The target was the bacterial UPF0246 protein YaaA.

Target sequence: MIVLISPAKTLDYSPTNITTETQPEFKKEIGELVAIMKKKSSKAIQELMGVSENLAELNVARYHQFSDVFDGDNSKQALLAFKGDVYTHIDVASFSEEDFSFAQGHLRILSGLYGLLRPLDRIQPYRLEMGIKLKIKSQRSLWILGLKNHQCNK

Starting minibinder sequence: SNEEEAMSALAHLLLNGPGAQIGVFKDKNGELVVIVSEGPVNPVPRRFEGNVAEIRRLKEQFRATSDPKERERIKRKMMAIFEKMANQ

Predicted structure:
Amino acid sequence: MIVLISPAKTLDYSPTNITTETQPEFKKEIGELVAIMKKKSSKAIQELMGVSENLAELNVARYHQFSDVFDGDNSKQALLAFKGDVYTHIDVASFSEEDFSFAQGHLRILSGLYGLLRPLDRIQPYRLEMGIKLKIKSQRSLWILGLKNHQCNK
Amino acid sequence: SNEEEAMSALAHLLLNGPGAQIGVFKDKNGELVVIVSEGPVNPVPRRFEGNVAEIRRLKEQFRATSDPKERERIKRKMMAIFEKMANQ
């Protein structure tokens, strides 16, 4: 049985003692989306995502600072980074190393930027809601591709 | 076992969490996939509609009681529904 949860809109990049990590699987497609988002003005992001001017400015900075290298300085494990009601009820603070290993095999997280995440996949700060349509080389949204790959399992 | 632990963890999340939407499907390998979302989910396959409806009723029953024995009984019923769907 696999549990698939939605992303949270809020991220928490406060430090963690958890060192076990994996890398996101769709790095090429992620890079294509980031390249598109980097070219957008604050106003274009504000209109595209329906966010405040301050949040649009934050996301301009996030995409500008985005690196193709995911390390401990610029990224955090997805299950630890997402902050929201579903994630609060998982109670990740109580997780042992065995609990993280179990979650890695049974839990998946959807993301508009990353597609499909494992709990320990490192993510950098972002906001890109699922359902926002962007023209990319793959000709479809990355989260649709991630969901389709999970359903097809090949 | 790992499957029982996963079903227990999911039942805990659904019963104690906010009013999340629940979707279900089977992947190509026959693995049960359960979707927990604050937003809309895809329509549930017809063969699972009764199971998902019962899960929703169990959530309501769980909210309506503070009796620990009744809460544990409801959790066990929900886990049995997950196992039934996984084996269909």

All structures and binding effects here were computed rather than measured, and may be mistaken.

With P43->V included, the binder was predicted to outbind the starting design. Neither proline nor valine at this loop position kept a steady contact with the target, so the contacts did not explain the gain. This mutant became the template, the best design so far and the base for further mutations.

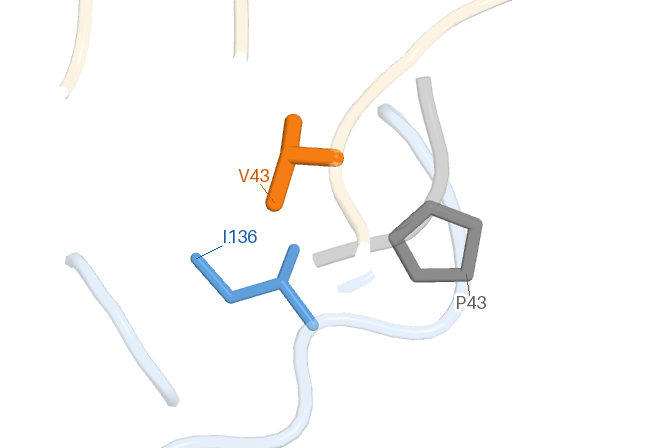
Binder P43->V near target I136, with the old binder laid onto the new pose, the old side chain gray, the new one orange and the target blue. Here and below, any dashes link polar atoms that lie close in one sampled model; the text goes by what most predictions agree on, which may be fewer bonds.

In the M7->W mutant, the modelled interaction with the target was greatly weakened. Tryptophan in the binder's first helix lay against target M1, as methionine had. Binder E3 stopped packing against M1, while binder F25 reached target C152. A bulky, rigid ring may have fitted poorly beside the target's N-terminus, and the mutation was dropped.

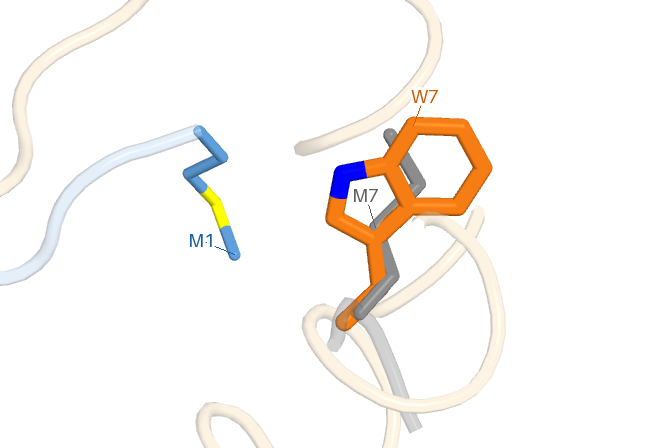
Binder M7->W beside target M1.

When N2->Y + N42->W went into the binder, predicted affinity fell sharply. Binder Y2 kept the helix's contact with target F102, added one with E98 and hydrogen-bonded to D99, while loop position 42 had no steady partner before or after. However, binder E3, E5 and A6 lost their packing against target M1, F102 and H106, respectively, and E5 came near the like-charged target D99. The helix may have been unseated, but neither mutation could be blamed alone. The template stood.

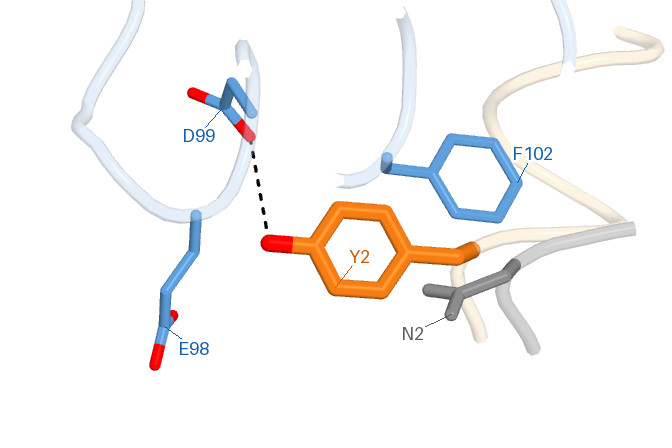
Binder N2->Y with target E98, D99 and F102, the old binder overlaid on the new pose.

For predicted binding, K28->W + V33->L was strongly detrimental. Binder loop position 28 traded target C152 for Q151, and strand residue L33 added target H150 to the valine's contacts with I2 and L4. Binder V36 and E38 also gained contacts, although binder L13 lost target I90. The contacts gave no clear reason for so large a drop, and the pair was discarded.

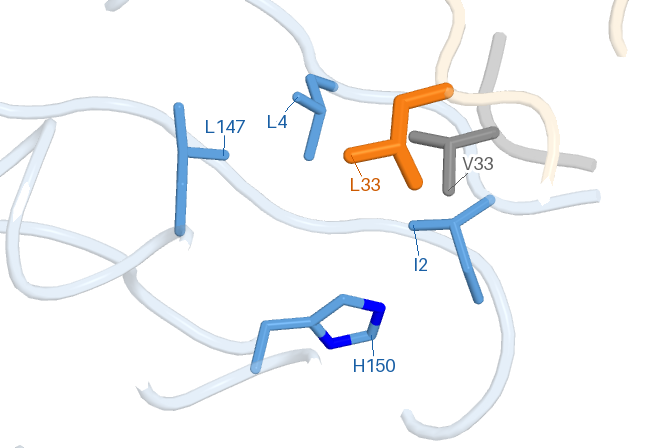
Binder V33->L among target I2, L4, L147 and H150.

The V43->M mutant was predicted to bind about as well as the template. Like valine, the longer methionine found no lasting partner on the target, so its extra reach apparently offered nothing. The binder kept V43.

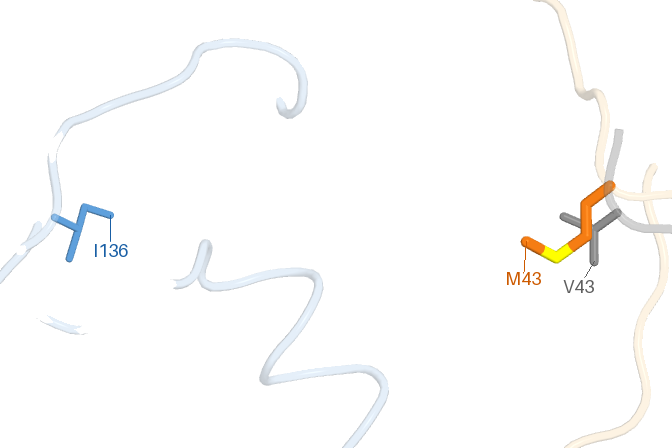
Binder V43->M near target I136.

With L10->A + G17->V in place, the binder was expected to outperform the template. Binder G17 had only grazed target H89, whereas valine in that loop rested against target D85, V86 and H89. In the helix, the smaller A10 kept target V3 but gave up M1, and binder A6 exchanged target F102 for M1. Valine plausibly covered a surface that glycine had left bare, though the two mutations were not tested separately. Both passed into the new template.

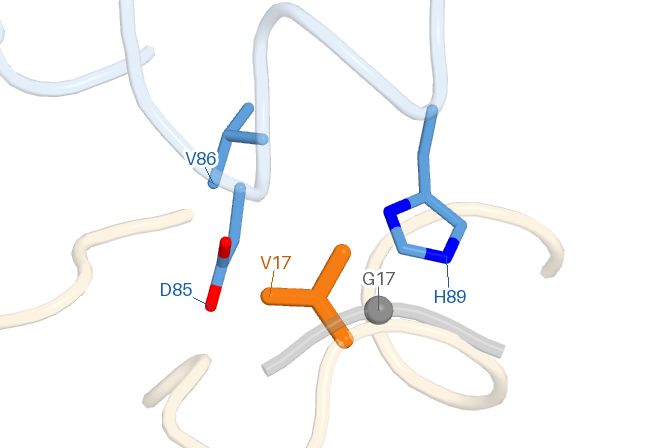
Binder G17->V with target D85, V86 and H89, the old binder overlaid on the new pose.

In the P40->T mutant, the computed interaction was preserved. Neither residue in this binder loop engaged the target consistently. Binder E5 drew near target D99, another negative charge, without an evident net cost. The template retained proline.

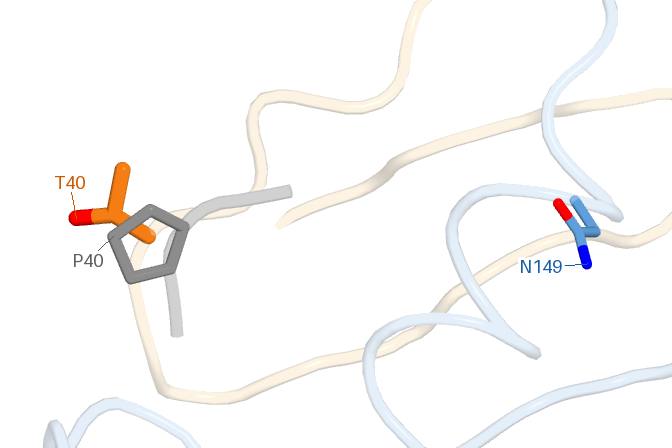
Binder P40->T near target N149.

Putting M7->F + V36->W into the binder lowered predicted affinity steeply. Binder F7 still touched target M1, and W36 kept the strand's backbone hydrogen bonds to target L4 and S6 while reaching I5. Binder E3, however, lost both its hydrogen bond and its packing with target M1, and binder E31 lost target I2. This echoed the earlier aromatic at position 7, although crowding by W36 could also have contributed. Neither mutation was kept.

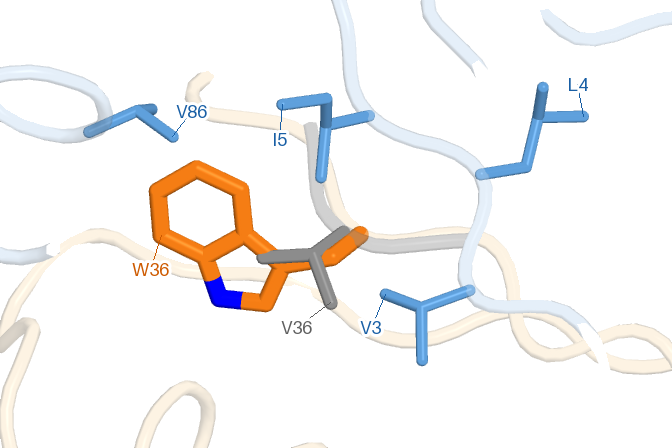
Binder V36->W with target V3, L4, I5 and V86.

As far as modelled binding went, S37->T was neutral. Serine on the binder's second strand had only brushed target S6, and threonine formed a hydrogen bond to it. Meanwhile, the backbone bond between binder V36 and target S6 disappeared, so the changes may have cancelled. The template was unchanged.

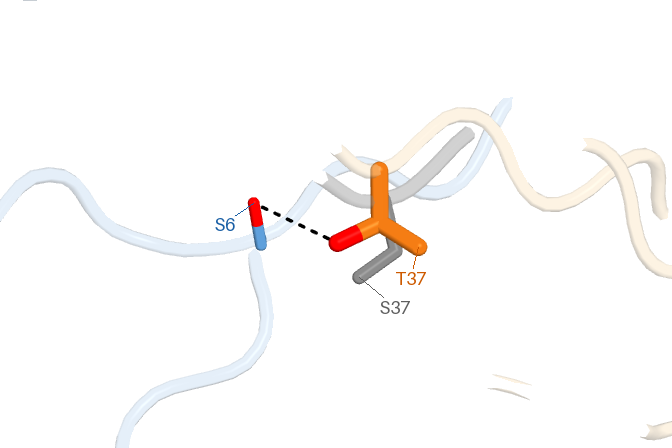
Binder S37->T beside target S6.

The E31->V + V34->Y mutant was predicted to bind far worse. Binder E31 had hydrogen-bonded to the backbone of target M1 and lain against M1 and I2; valine, with no polar side-chain group, kept only the M1 packing. Binder Y34 retained its M1 contact and its backbone bonds to target I2 and L4, but binder L32 lost M1. Either the missing hydrogen bond or the tyrosine's bulk could have been responsible, and the pair was set aside.

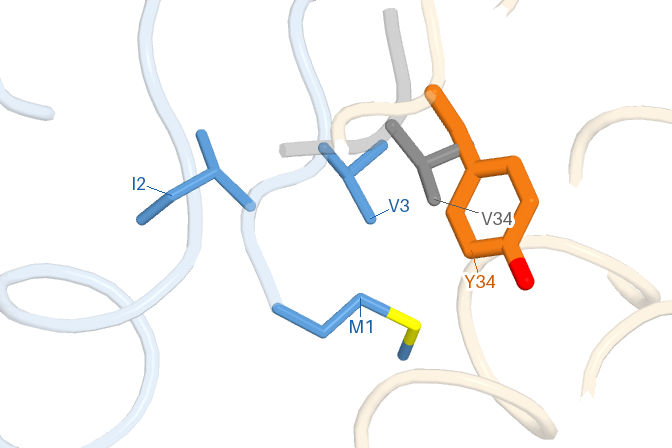
Binder V34->Y with target M1, I2 and V3.

Carrying V34->L alone, the binder was expected to underperform the template. Leucine preserved the backbone pairing with target I2 and L4 and still touched M1. Around it, binder A6 and F82 lost target M1, and binder E31 lost I2. Compact, beta-branched valine suits a strand and probably left more room for these neighbours to close around the target's N-terminus, so V34 stayed.

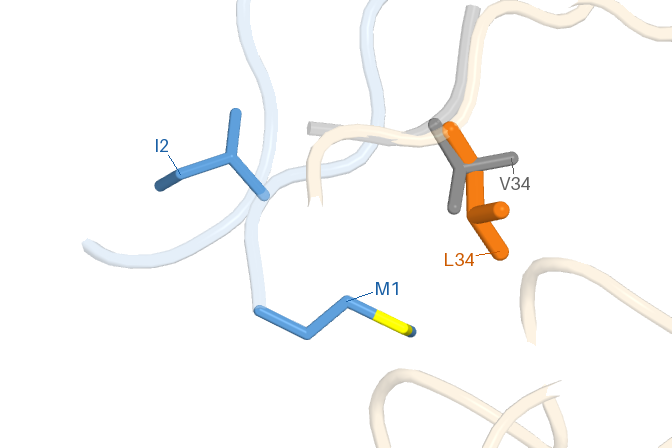
Binder V34->L with target M1 and I2.

In the S37->A mutant, the predicted interaction held steady. Alanine, like serine, made only glancing contact with target S6, which suggested that the hydroxyl contributed little. Binder E5 again approached target D99. The mutation was not carried forward.

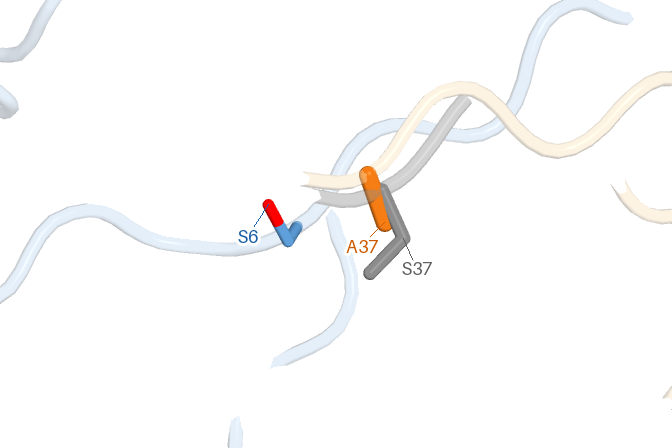
Binder S37->A beside target S6.

When E5->R was introduced, predicted affinity rose. Glutamate in the binder's first helix had leaned on target F102 and, in several mutants, had come close to the acidic D99. Arginine kept the F102 contact and formed a salt bridge with D99, while binder F25 gained target L4. A long side chain with a positive tip seemed well matched to an aromatic ring beside a carboxylate. This mutant became the template.

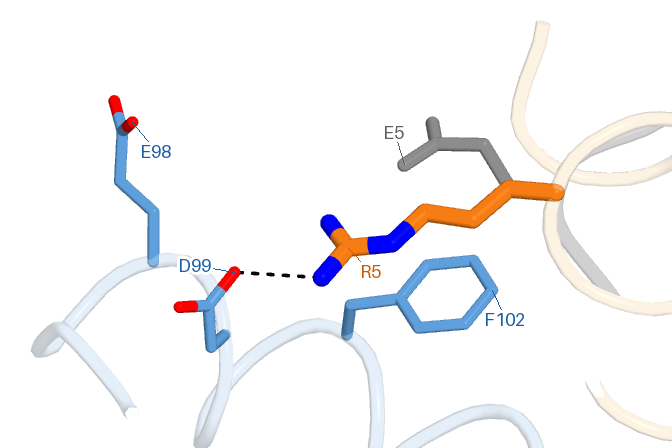
Binder E5->R with target E98, D99 and F102.

In terms of computed binding, I35->L made little difference. Both side chains sat against target L4 from the binder's second strand, suggesting that either branching pattern could supply this hydrophobic contact. The template kept I35.

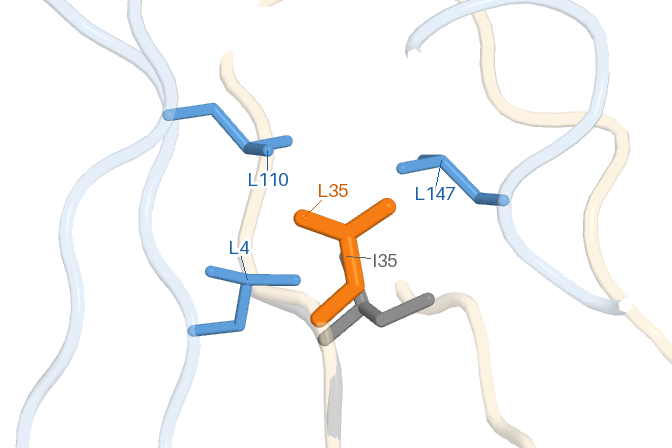
Binder I35->L with target L4, L110 and L147.

The E38->Q mutant was modelled as binding about as well as the template. Glutamine in this binder loop replaced a like-charge approach to target D85 with a hydrogen bond and stayed against V86. However, its backbone bond to target S6 was lost, as were the contacts of binder L13 with target V86 and binder F25 with target L4. These losses may have offset the relief of repulsion, and E38 remained.

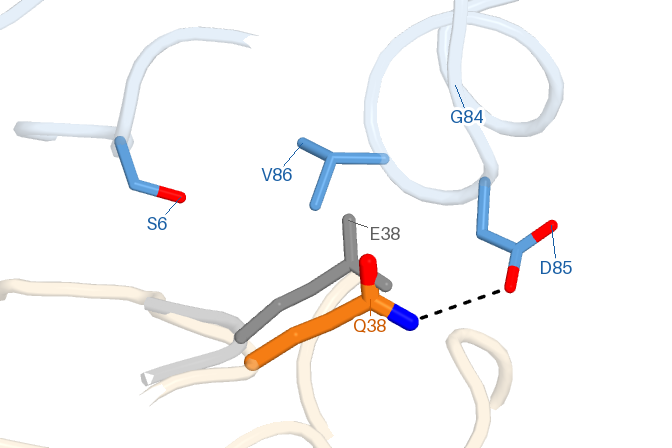
Binder E38->Q with target S6, G84, D85 and V86.

With F25->S included, the binder was predicted to track the template closely. Phenylalanine on the binder's first strand had touched target L4 and H150, whereas serine held no steady contact. That aromatic packing therefore appeared dispensable, but removing it brought no gain, and F25 was retained.

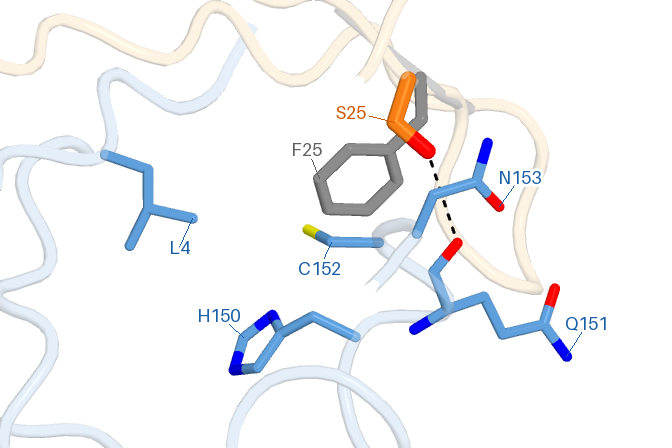
Binder F25->S with target L4, H150, Q151, C152 and N153.

In the M7->R + V33->I mutant, the modelled interaction was maintained. Binder R7 lay against target M1 and I33 against target I2 and L4, as their predecessors had. Binder E3, A10 and F25 lost their packing with target M1, V3 and L4, respectively. Loss of the E3 packing alone was thus unlikely to explain the aromatic results at position 7; a flexible chain may simply have fitted where a ring did not. The template stayed as it was.

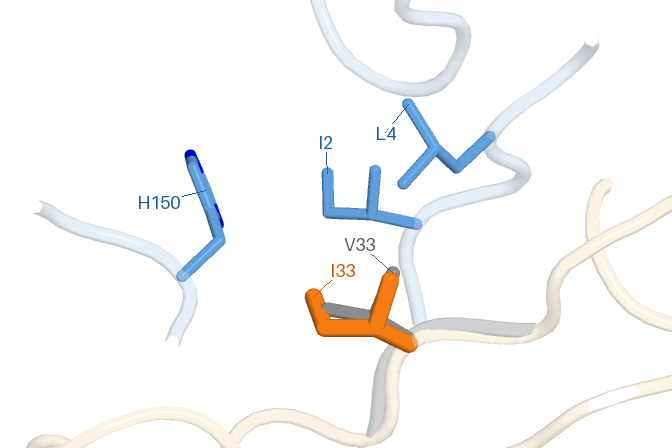
Binder V33->I with target I2, L4 and H150.

The best design overall carried E5->R + L10->A + G17->V + P43->V. It was predicted to bind far better than the start, and its interface was modelled with confidence.

Final sequence: SNEERAMSAAAHLLLNVPGAQIGVFKDKNGELVVIVSEGPVNVVPRRFEGNVAEIRRLKEQFRATSDPKERERIKRKMMAIFEKMANQ

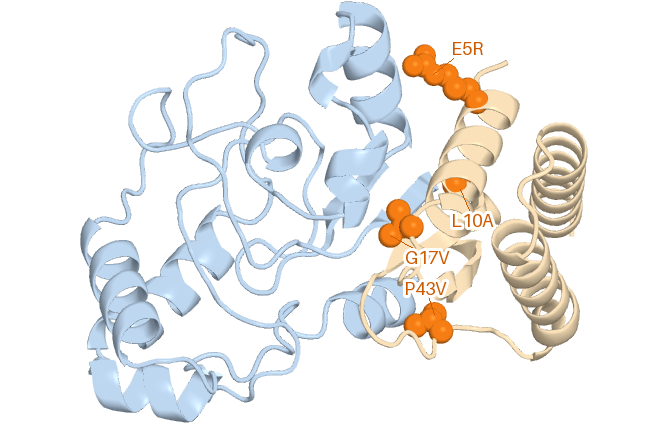
The whole final complex, with the target pale blue, the binder pale orange and the side chains that differ from the start as orange spheres.

Taken together, the predictions favored a binder strand whose backbone at L32, V34 and V36 paired with target I2, L4 and S6. Modest aliphatic side chains suited positions 32 to 36, with valine preferred over leucine at 34 and either isoleucine or leucine accepted at 35. Target M1 was enclosed by binder A6, M7, L32, V34 and F82, with E3 and E31 hydrogen-bonding to its backbone, and a flexible side chain appeared to suit position 7.

Beyond the strand, the predictions favored arginine at binder position 5, facing target D99 and F102. The best design also set hydrophobic L13 and V17 against the target helix around V86 and H89, with V17 tested only alongside the small A10. Valine or methionine was preferred to proline at binder position 43, for unclear reasons, although V43 touched target L147 in the final model. Binder positions 25, 37, 38 and 40 tolerated the substitutions tried. The main thing to avoid was added aromatic bulk, particularly near target M1: every mutant that introduced an aromatic residue was predicted to bind far worse, though only M7->W tested one in isolation.